The target was the Bms1-type G domain of human ribosome biogenesis protein BMS1 homolog.

Target sequence: PPPIVVVVMGPPKVGKSTLIQCLIRNFTRQKLTEIRGPVTIVSGKKRRLTIIECGCDINMMIDLAKVADLVLMLIDASFGFEMETFEFLNICQVHGFPKIMGVLTHLDSFKHNKQLKKTKKRLKHRFWTEVYPGAKLFYLSGMVHGEYQNQEIHNLGRFITVMKFR

Starting minibinder sequence: PEKLTREERREKREEILAMVREEIADLAPDKREEVLEVVQEWFDAGMAHNATIILIDDDAEDENGRKKVVVINLPSLGVLDN

The two are predicted to dock like this:
Amino acid sequence: PPPIVVVVMGPPKVGKSTLIQCLIRNFTRQKLTEIRGPVTIVSGKKRRLTIIECGCDINMMIDLAKVADLVLMLIDASFGFEMETFEFLNICQVHGFPKIMGVLTHLDSFKHNKQLKKTKKRLKHRFWTEVYPGAKLFYLSGMVHGEYQNQEIHNLGRFITVMKFR
Amino acid sequence: PEKLTREERREKREEILAMVREEIADLAPDKREEVLEVVQEWFDAGMAHNATIILIDDDAEDENGRKKVVVINLPSLGVLDN
């Protein structure tokens, strides 16, 4: 089966490295002491998966937008869309859109459920307007001991592995 | 990372390839080919960044009955000046 390149992008401190660690542990049961550059997971029964963290450098954004099969676009729900997010989307308009999935983080920063629900609805509408209609949006409800919830990561990981790119 | 000449980078490529082949020598041929493809892609990208390969061997188990996992780290060799 063809390999998949997954790019994890978002502003600084949005949770990129944490999400990548969680995904790697979910797929491989390995906890890397340090993630330095792309991580490629090879299994004889599943297609090869490469996970790359996209920094805030414009040249890196351009390079990765051209090679990504899937972009996980992390959005800090307490801030909404930030400058880096718009920069990446502008690059996609020029060079072509990869498949994009949104991932809302920092949902545990909301004190009241009513505010949380209102923000999720607003950001979902904004996400479809800025990216394209029908793009998938995942929610990460919060961290325990620096890790996202196992069920949420499992669901995200499964969606990534069954997604069709041809 | 040190700035290496093209000849020094070629020598380092051969050293890394030899190290990788030793680490994967006991794997099935198809899995060795997959790892070597990833290493070749890293060579083609100029070796200017670190990379990690995690190989899950579905057909082998460790002493605890878990799938055998091999982790291969490819170090950054600096930025090409070409």

All structures and binding changes came from computer predictions for each variant, not from measurements.

Compared with the starting binder, the first parent sequence, the design carrying N50S, I54Q and N73Y showed a large loss of predicted affinity. Binder I54 had rested against target T28, L32 and V39, from a strand paired with the target's own. A polar glutamine probably suited that greasy patch poorly, but the new pose was too uncertain to interpret.

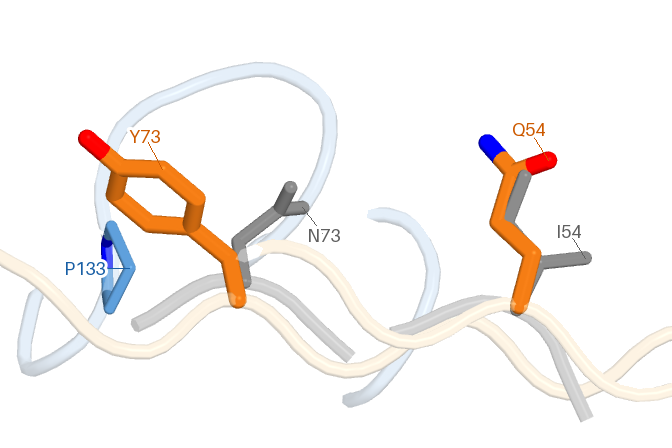
I54Q and N73Y with target P133, the old binder laid onto the new pose (old side chains gray, new orange, target blue). The close-ups each come from a single predicted structure, whose polar contacts are dashed; some don't hold up in repeat predictions, and the text doesn't count them.

Computationally, the design with A51W, T52V and V71Q bound comparably to the parent sequence. Binder W51 hydrogen-bonded to target T40, and V52 reached target I35 while preserving the backbone pairing. Binder H49 and N50 lost their contacts, perhaps offsetting those gains.

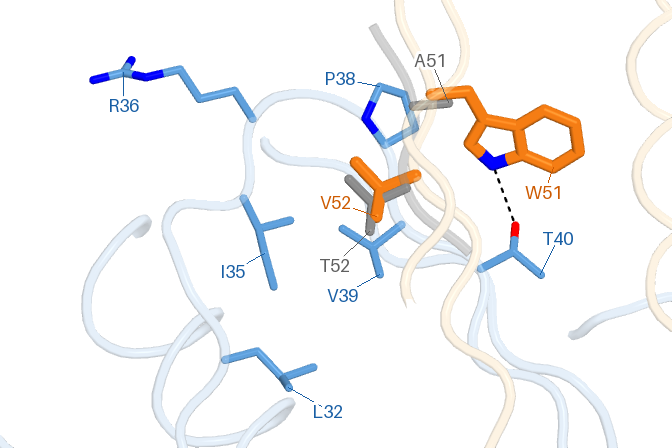
T52V and A51W beside target I35, P38, V39 and T40.

The model suggested that E41Y, I54Y and I56H left affinity far lower than before. The swaps removed the acid that paired with target R48 and put rings at two aliphatic strand positions. Either change could have hurt, and no reliable pose emerged to distinguish them.

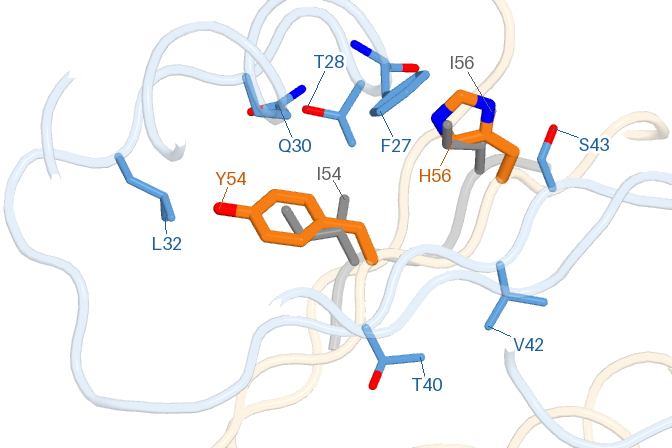
I54Y and I56H with target T28, L32, T40 and V42.

When V38D, L55M and V69L were modeled, the complex was destabilized. Binder V38 had lain against target T40 and R48. Aspartate left T40 and formed a salt bridge with R48, while binder E41 lost its own, so the new acid may merely have displaced an existing partner.

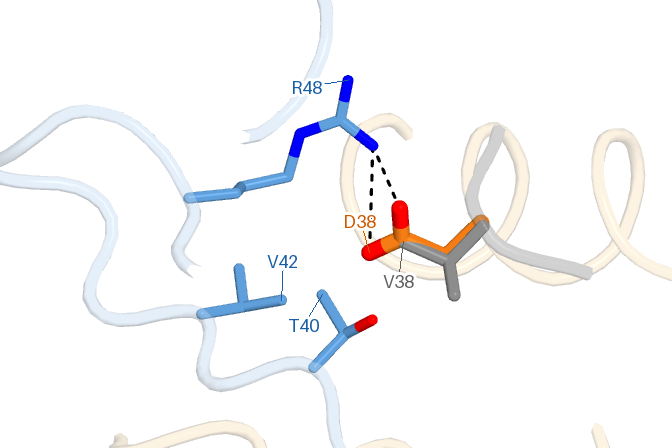
V38D near target T40, V42 and R48.

D58Q alone made for an essentially unchanged binder in the prediction. The loop aspartate had hydrogen-bonded to target S43, and glutamine bonded to that residue's backbone instead, suggesting that a negative charge was dispensable here.

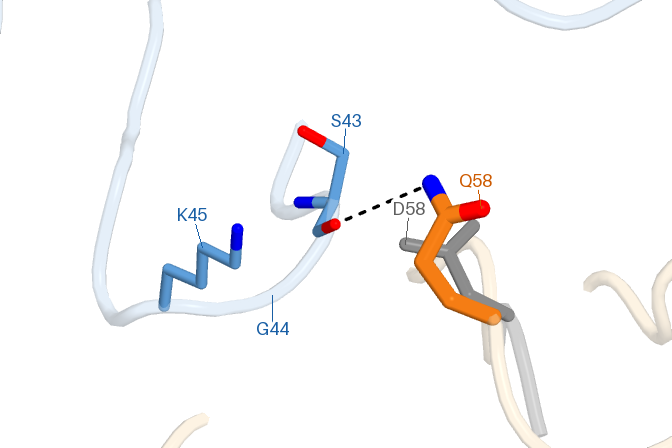
D58Q beside target S43, G44 and K45.

Relative to the parent sequence, the design carrying E34R, N50P and K67R gained predicted affinity. From the binder's second helix, R34 kept its contact with target V42 and added hydrogen bonds to the backbone of G44 and K46. Binder P50 stayed against target R36, while R67 made a backbone hydrogen bond with target Q30 despite the like charge of nearby R29. No swap could be credited alone, and all three entered the new parent sequence.

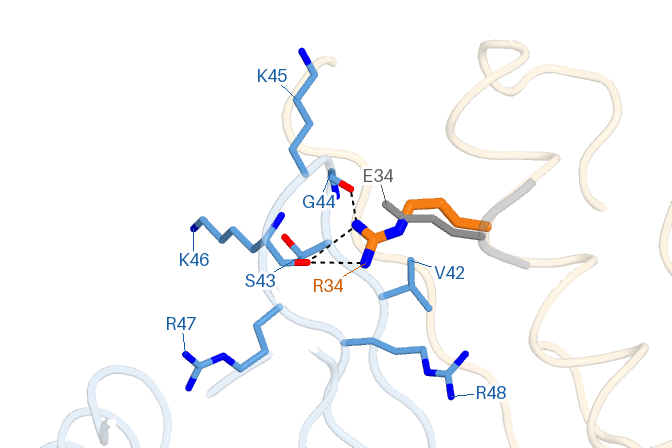
E34R alongside the target segment from V42 to R48.

In the calculations, the design adding L55F, D58E and R67P bound more favorably than the parent sequence. Binder L55 had only grazed target V42, whereas the broader phenylalanine lay against V42 and S43. The longer E58 reached the backbone of target G44 and K45, while P67 made no lasting contact. Better coverage of this strand and loop plausibly helped, and the three swaps were carried forward.

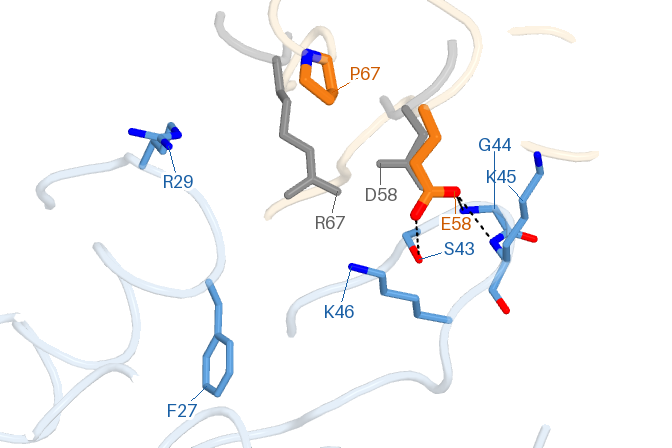
D58E and R67P with target R29, S43, G44 and K45.

The model indicated that V69Q left affinity about where it was. Valine had leaned on target Q30, and glutamine hydrogen-bonded to both Q30 and the T28 backbone. Such bonds may only have repaid the cost of taking the amide out of water.

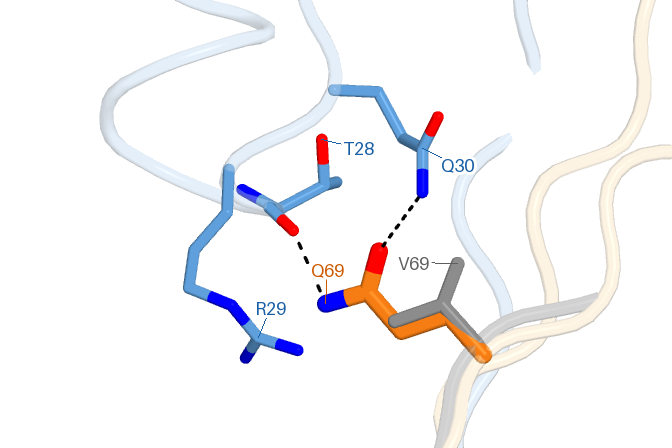
V69Q beside target T28, R29 and Q30.

Modeling T52I, I54V and E58Y destabilized the complex. Binder I52 gained target L32 and I35, but the shorter V54 no longer reached L32 or V39, and Y58 gave up the glutamate's hydrogen bonds. Thinner packing at position 54 was a plausible cause, though it was not tested alone.

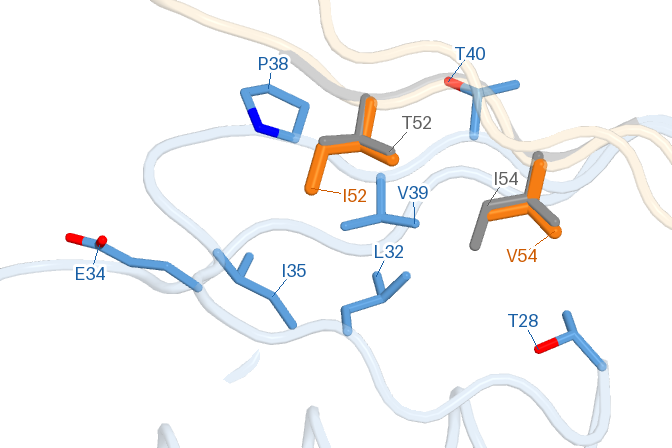
I54V and T52I with target T28, L32, I35 and V39.

A51R, N64D and R66K made for a binder predicted to match the parent sequence. Binder R51 gained a hydrogen bond to target T40, K66 eased away from target R29, and D64 stayed off the interface. As with tryptophan earlier, added contact at position 51 came with no net benefit.

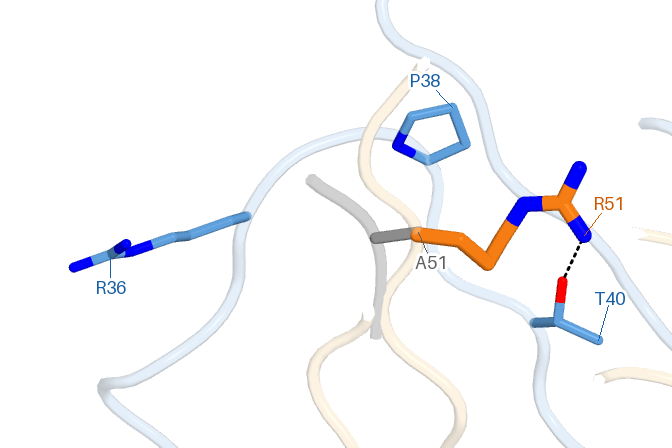
A51R near target R36, P38 and T40.

Against the parent sequence, the design carrying P50E, F55I and E58T lost predicted affinity. Binder E50 formed a salt bridge with target R36, but I55 and T58 only brushed the target's V42 to G44 stretch. The new charge pair apparently could not make up for the looser fit.

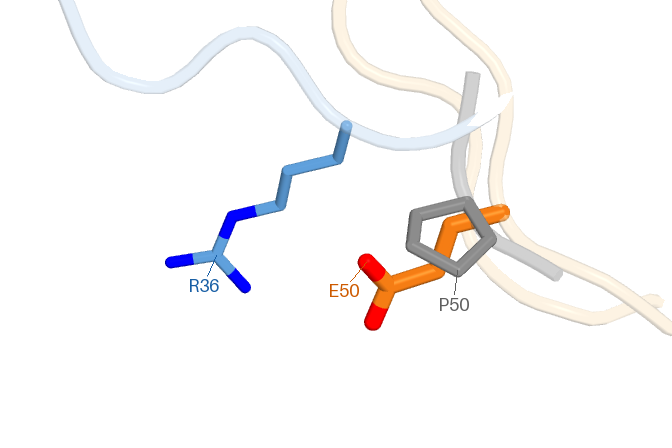
P50E beside target R36.

Computationally, the D59Y design bound less favorably than the parent sequence. The loop aspartate had no stable partner on the target, and tyrosine merely skimmed target K45. Binder R34 and R66 also lost contacts, but these indirect shifts did not clearly explain the result.

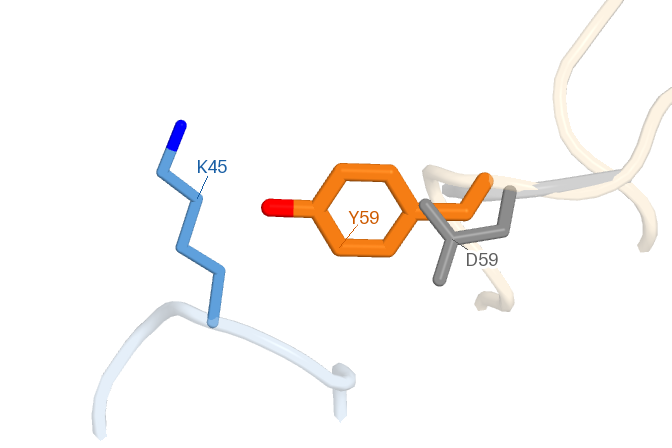
D59Y near target K45.

According to the model, I56V, E58L and V69T left affinity roughly unchanged. Binder V56 stayed on target T28 and extended the backbone pairing to G44, while T69 hydrogen-bonded to target Q30. Leucine lost the hydrogen bonds of binder E58, so these seemed either modest in value or replaceable.

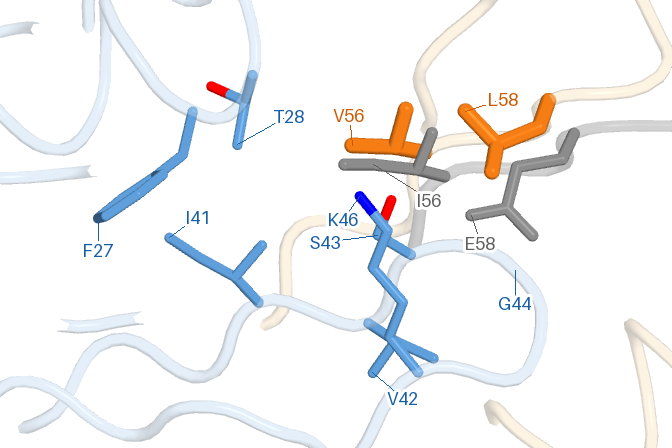
I56V and E58L with target T28, V42, S43 and G44.

When R34E, A51L and L77F were modeled, the complex was about as stable as before. The restored E34 touched target V42 and bonded to the G44 backbone, L51 met target P38, and F77 remained away from the interface. Binder E37 regained a salt bridge with target R48. Arginine at position 34 thus appeared nonessential, at least in this combination.

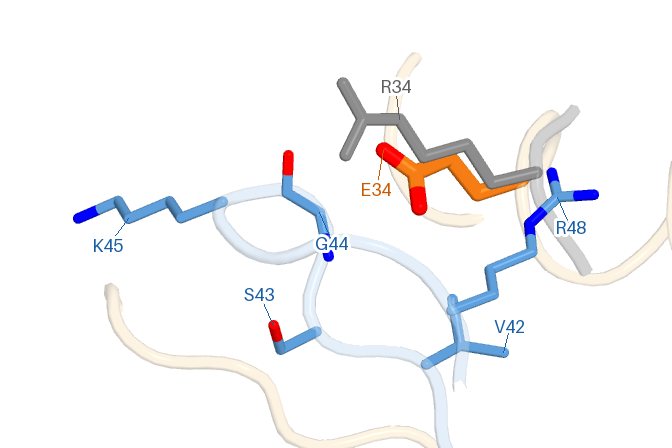
R34E near target V42, S43, G44 and R48.

A51W, I54S and V69T made for a far worse binder in the prediction. Binder S54 kept its backbone bonds to target T40 and V42 but lost the packing against T28, L32 and V39. The other two swaps had each appeared in designs that held level, which pointed to the small, polar serine as the likely cause. Strand pairing alone seemed insufficient.

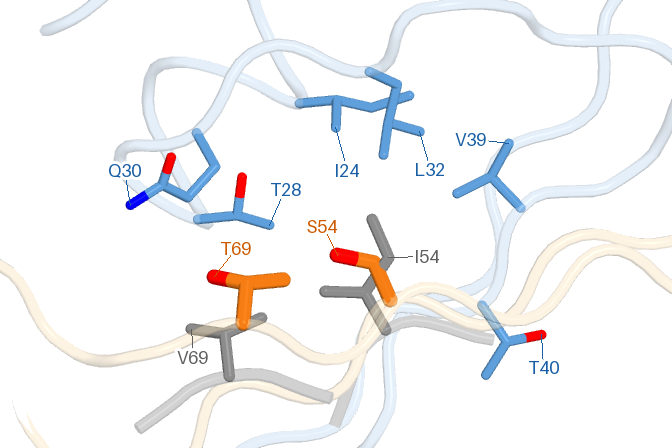
I54S and V69T with target T28, Q30, L32 and V39.

In comparison to the parent sequence, the design carrying W42K showed a gain in predicted affinity. Tryptophan had made no persistent target contact, whereas the flexible lysine reached from the helix to hydrogen-bond with target T40. Binder T52 also shifted from target V39 to I35 and the R36 backbone. The gain belonged to this one swap, perhaps through both effects, and K42 joined the parent sequence.

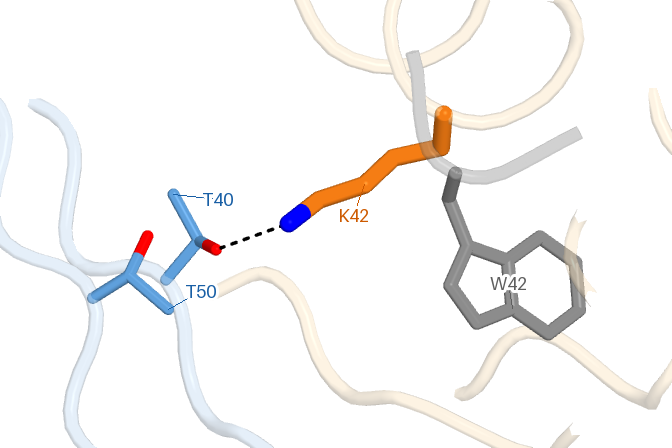
W42K with target T40 and T50.

By computation, the design with L36I, A51L and I56V bound slightly less favorably than the parent sequence. Binder I36 stayed clear of the target, and L51 met target P38. The shorter V56 kept target T28 but traded I41 for S43. Since valine had been tolerated in an earlier combination, any cost of trimming this side chain was probably small and dependent on context.

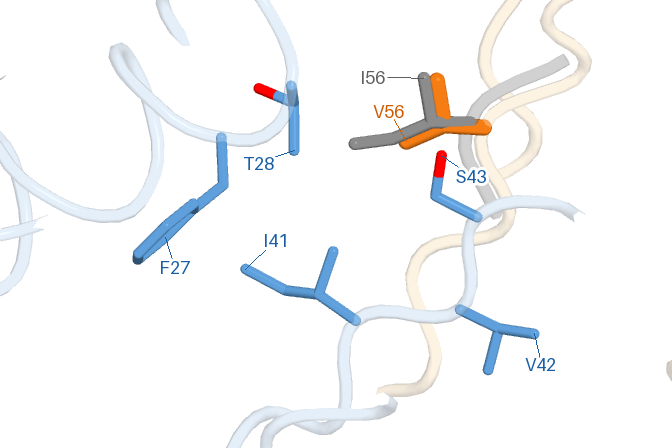
I56V beside target T28, I41, V42 and S43.

The best design overall was therefore the one that added W42K to E34R, N50P, L55F, D58E and proline in place of the original K67. It had a confidently modeled interface and was predicted to bind far better than the start.

Final sequence: PEKLTREERREKREEILAMVREEIADLAPDKRERVLEVVQEKFDAGMAHPATIIFIDEDAEDENGRPKVVVINLPSLGVLDN

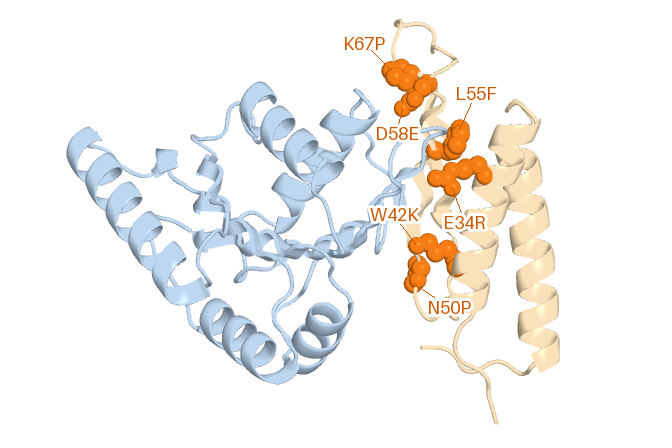
The whole final complex, with the target pale blue, the binder pale orange and side chains that differ from the start as orange spheres.

The predictions favored a binder strand whose positions 52, 54 and 56 paired with the target backbone from R36 to V42. Isoleucine at 54 appeared central, covering target L32, I35, V39 and I41 in the final complex. Around it, the best design had threonine at 52, phenylalanine at 55 and isoleucine at 56. On the binder helix, the favored set was a small hydrophobic residue at 38, an acid at 41 facing target R48, and lysine at 42 reaching target T40.

Binder positions 34, 51, 58 and 69 accepted varied chemistry, although long polar side chains at 34 and 58 accompanied gains. The predictions argued against tyrosine at 59 and, from combined swaps only, against a smaller, polar or aromatic residue at 54, a competing acid at 38, and new salt bridges that came with lost packing.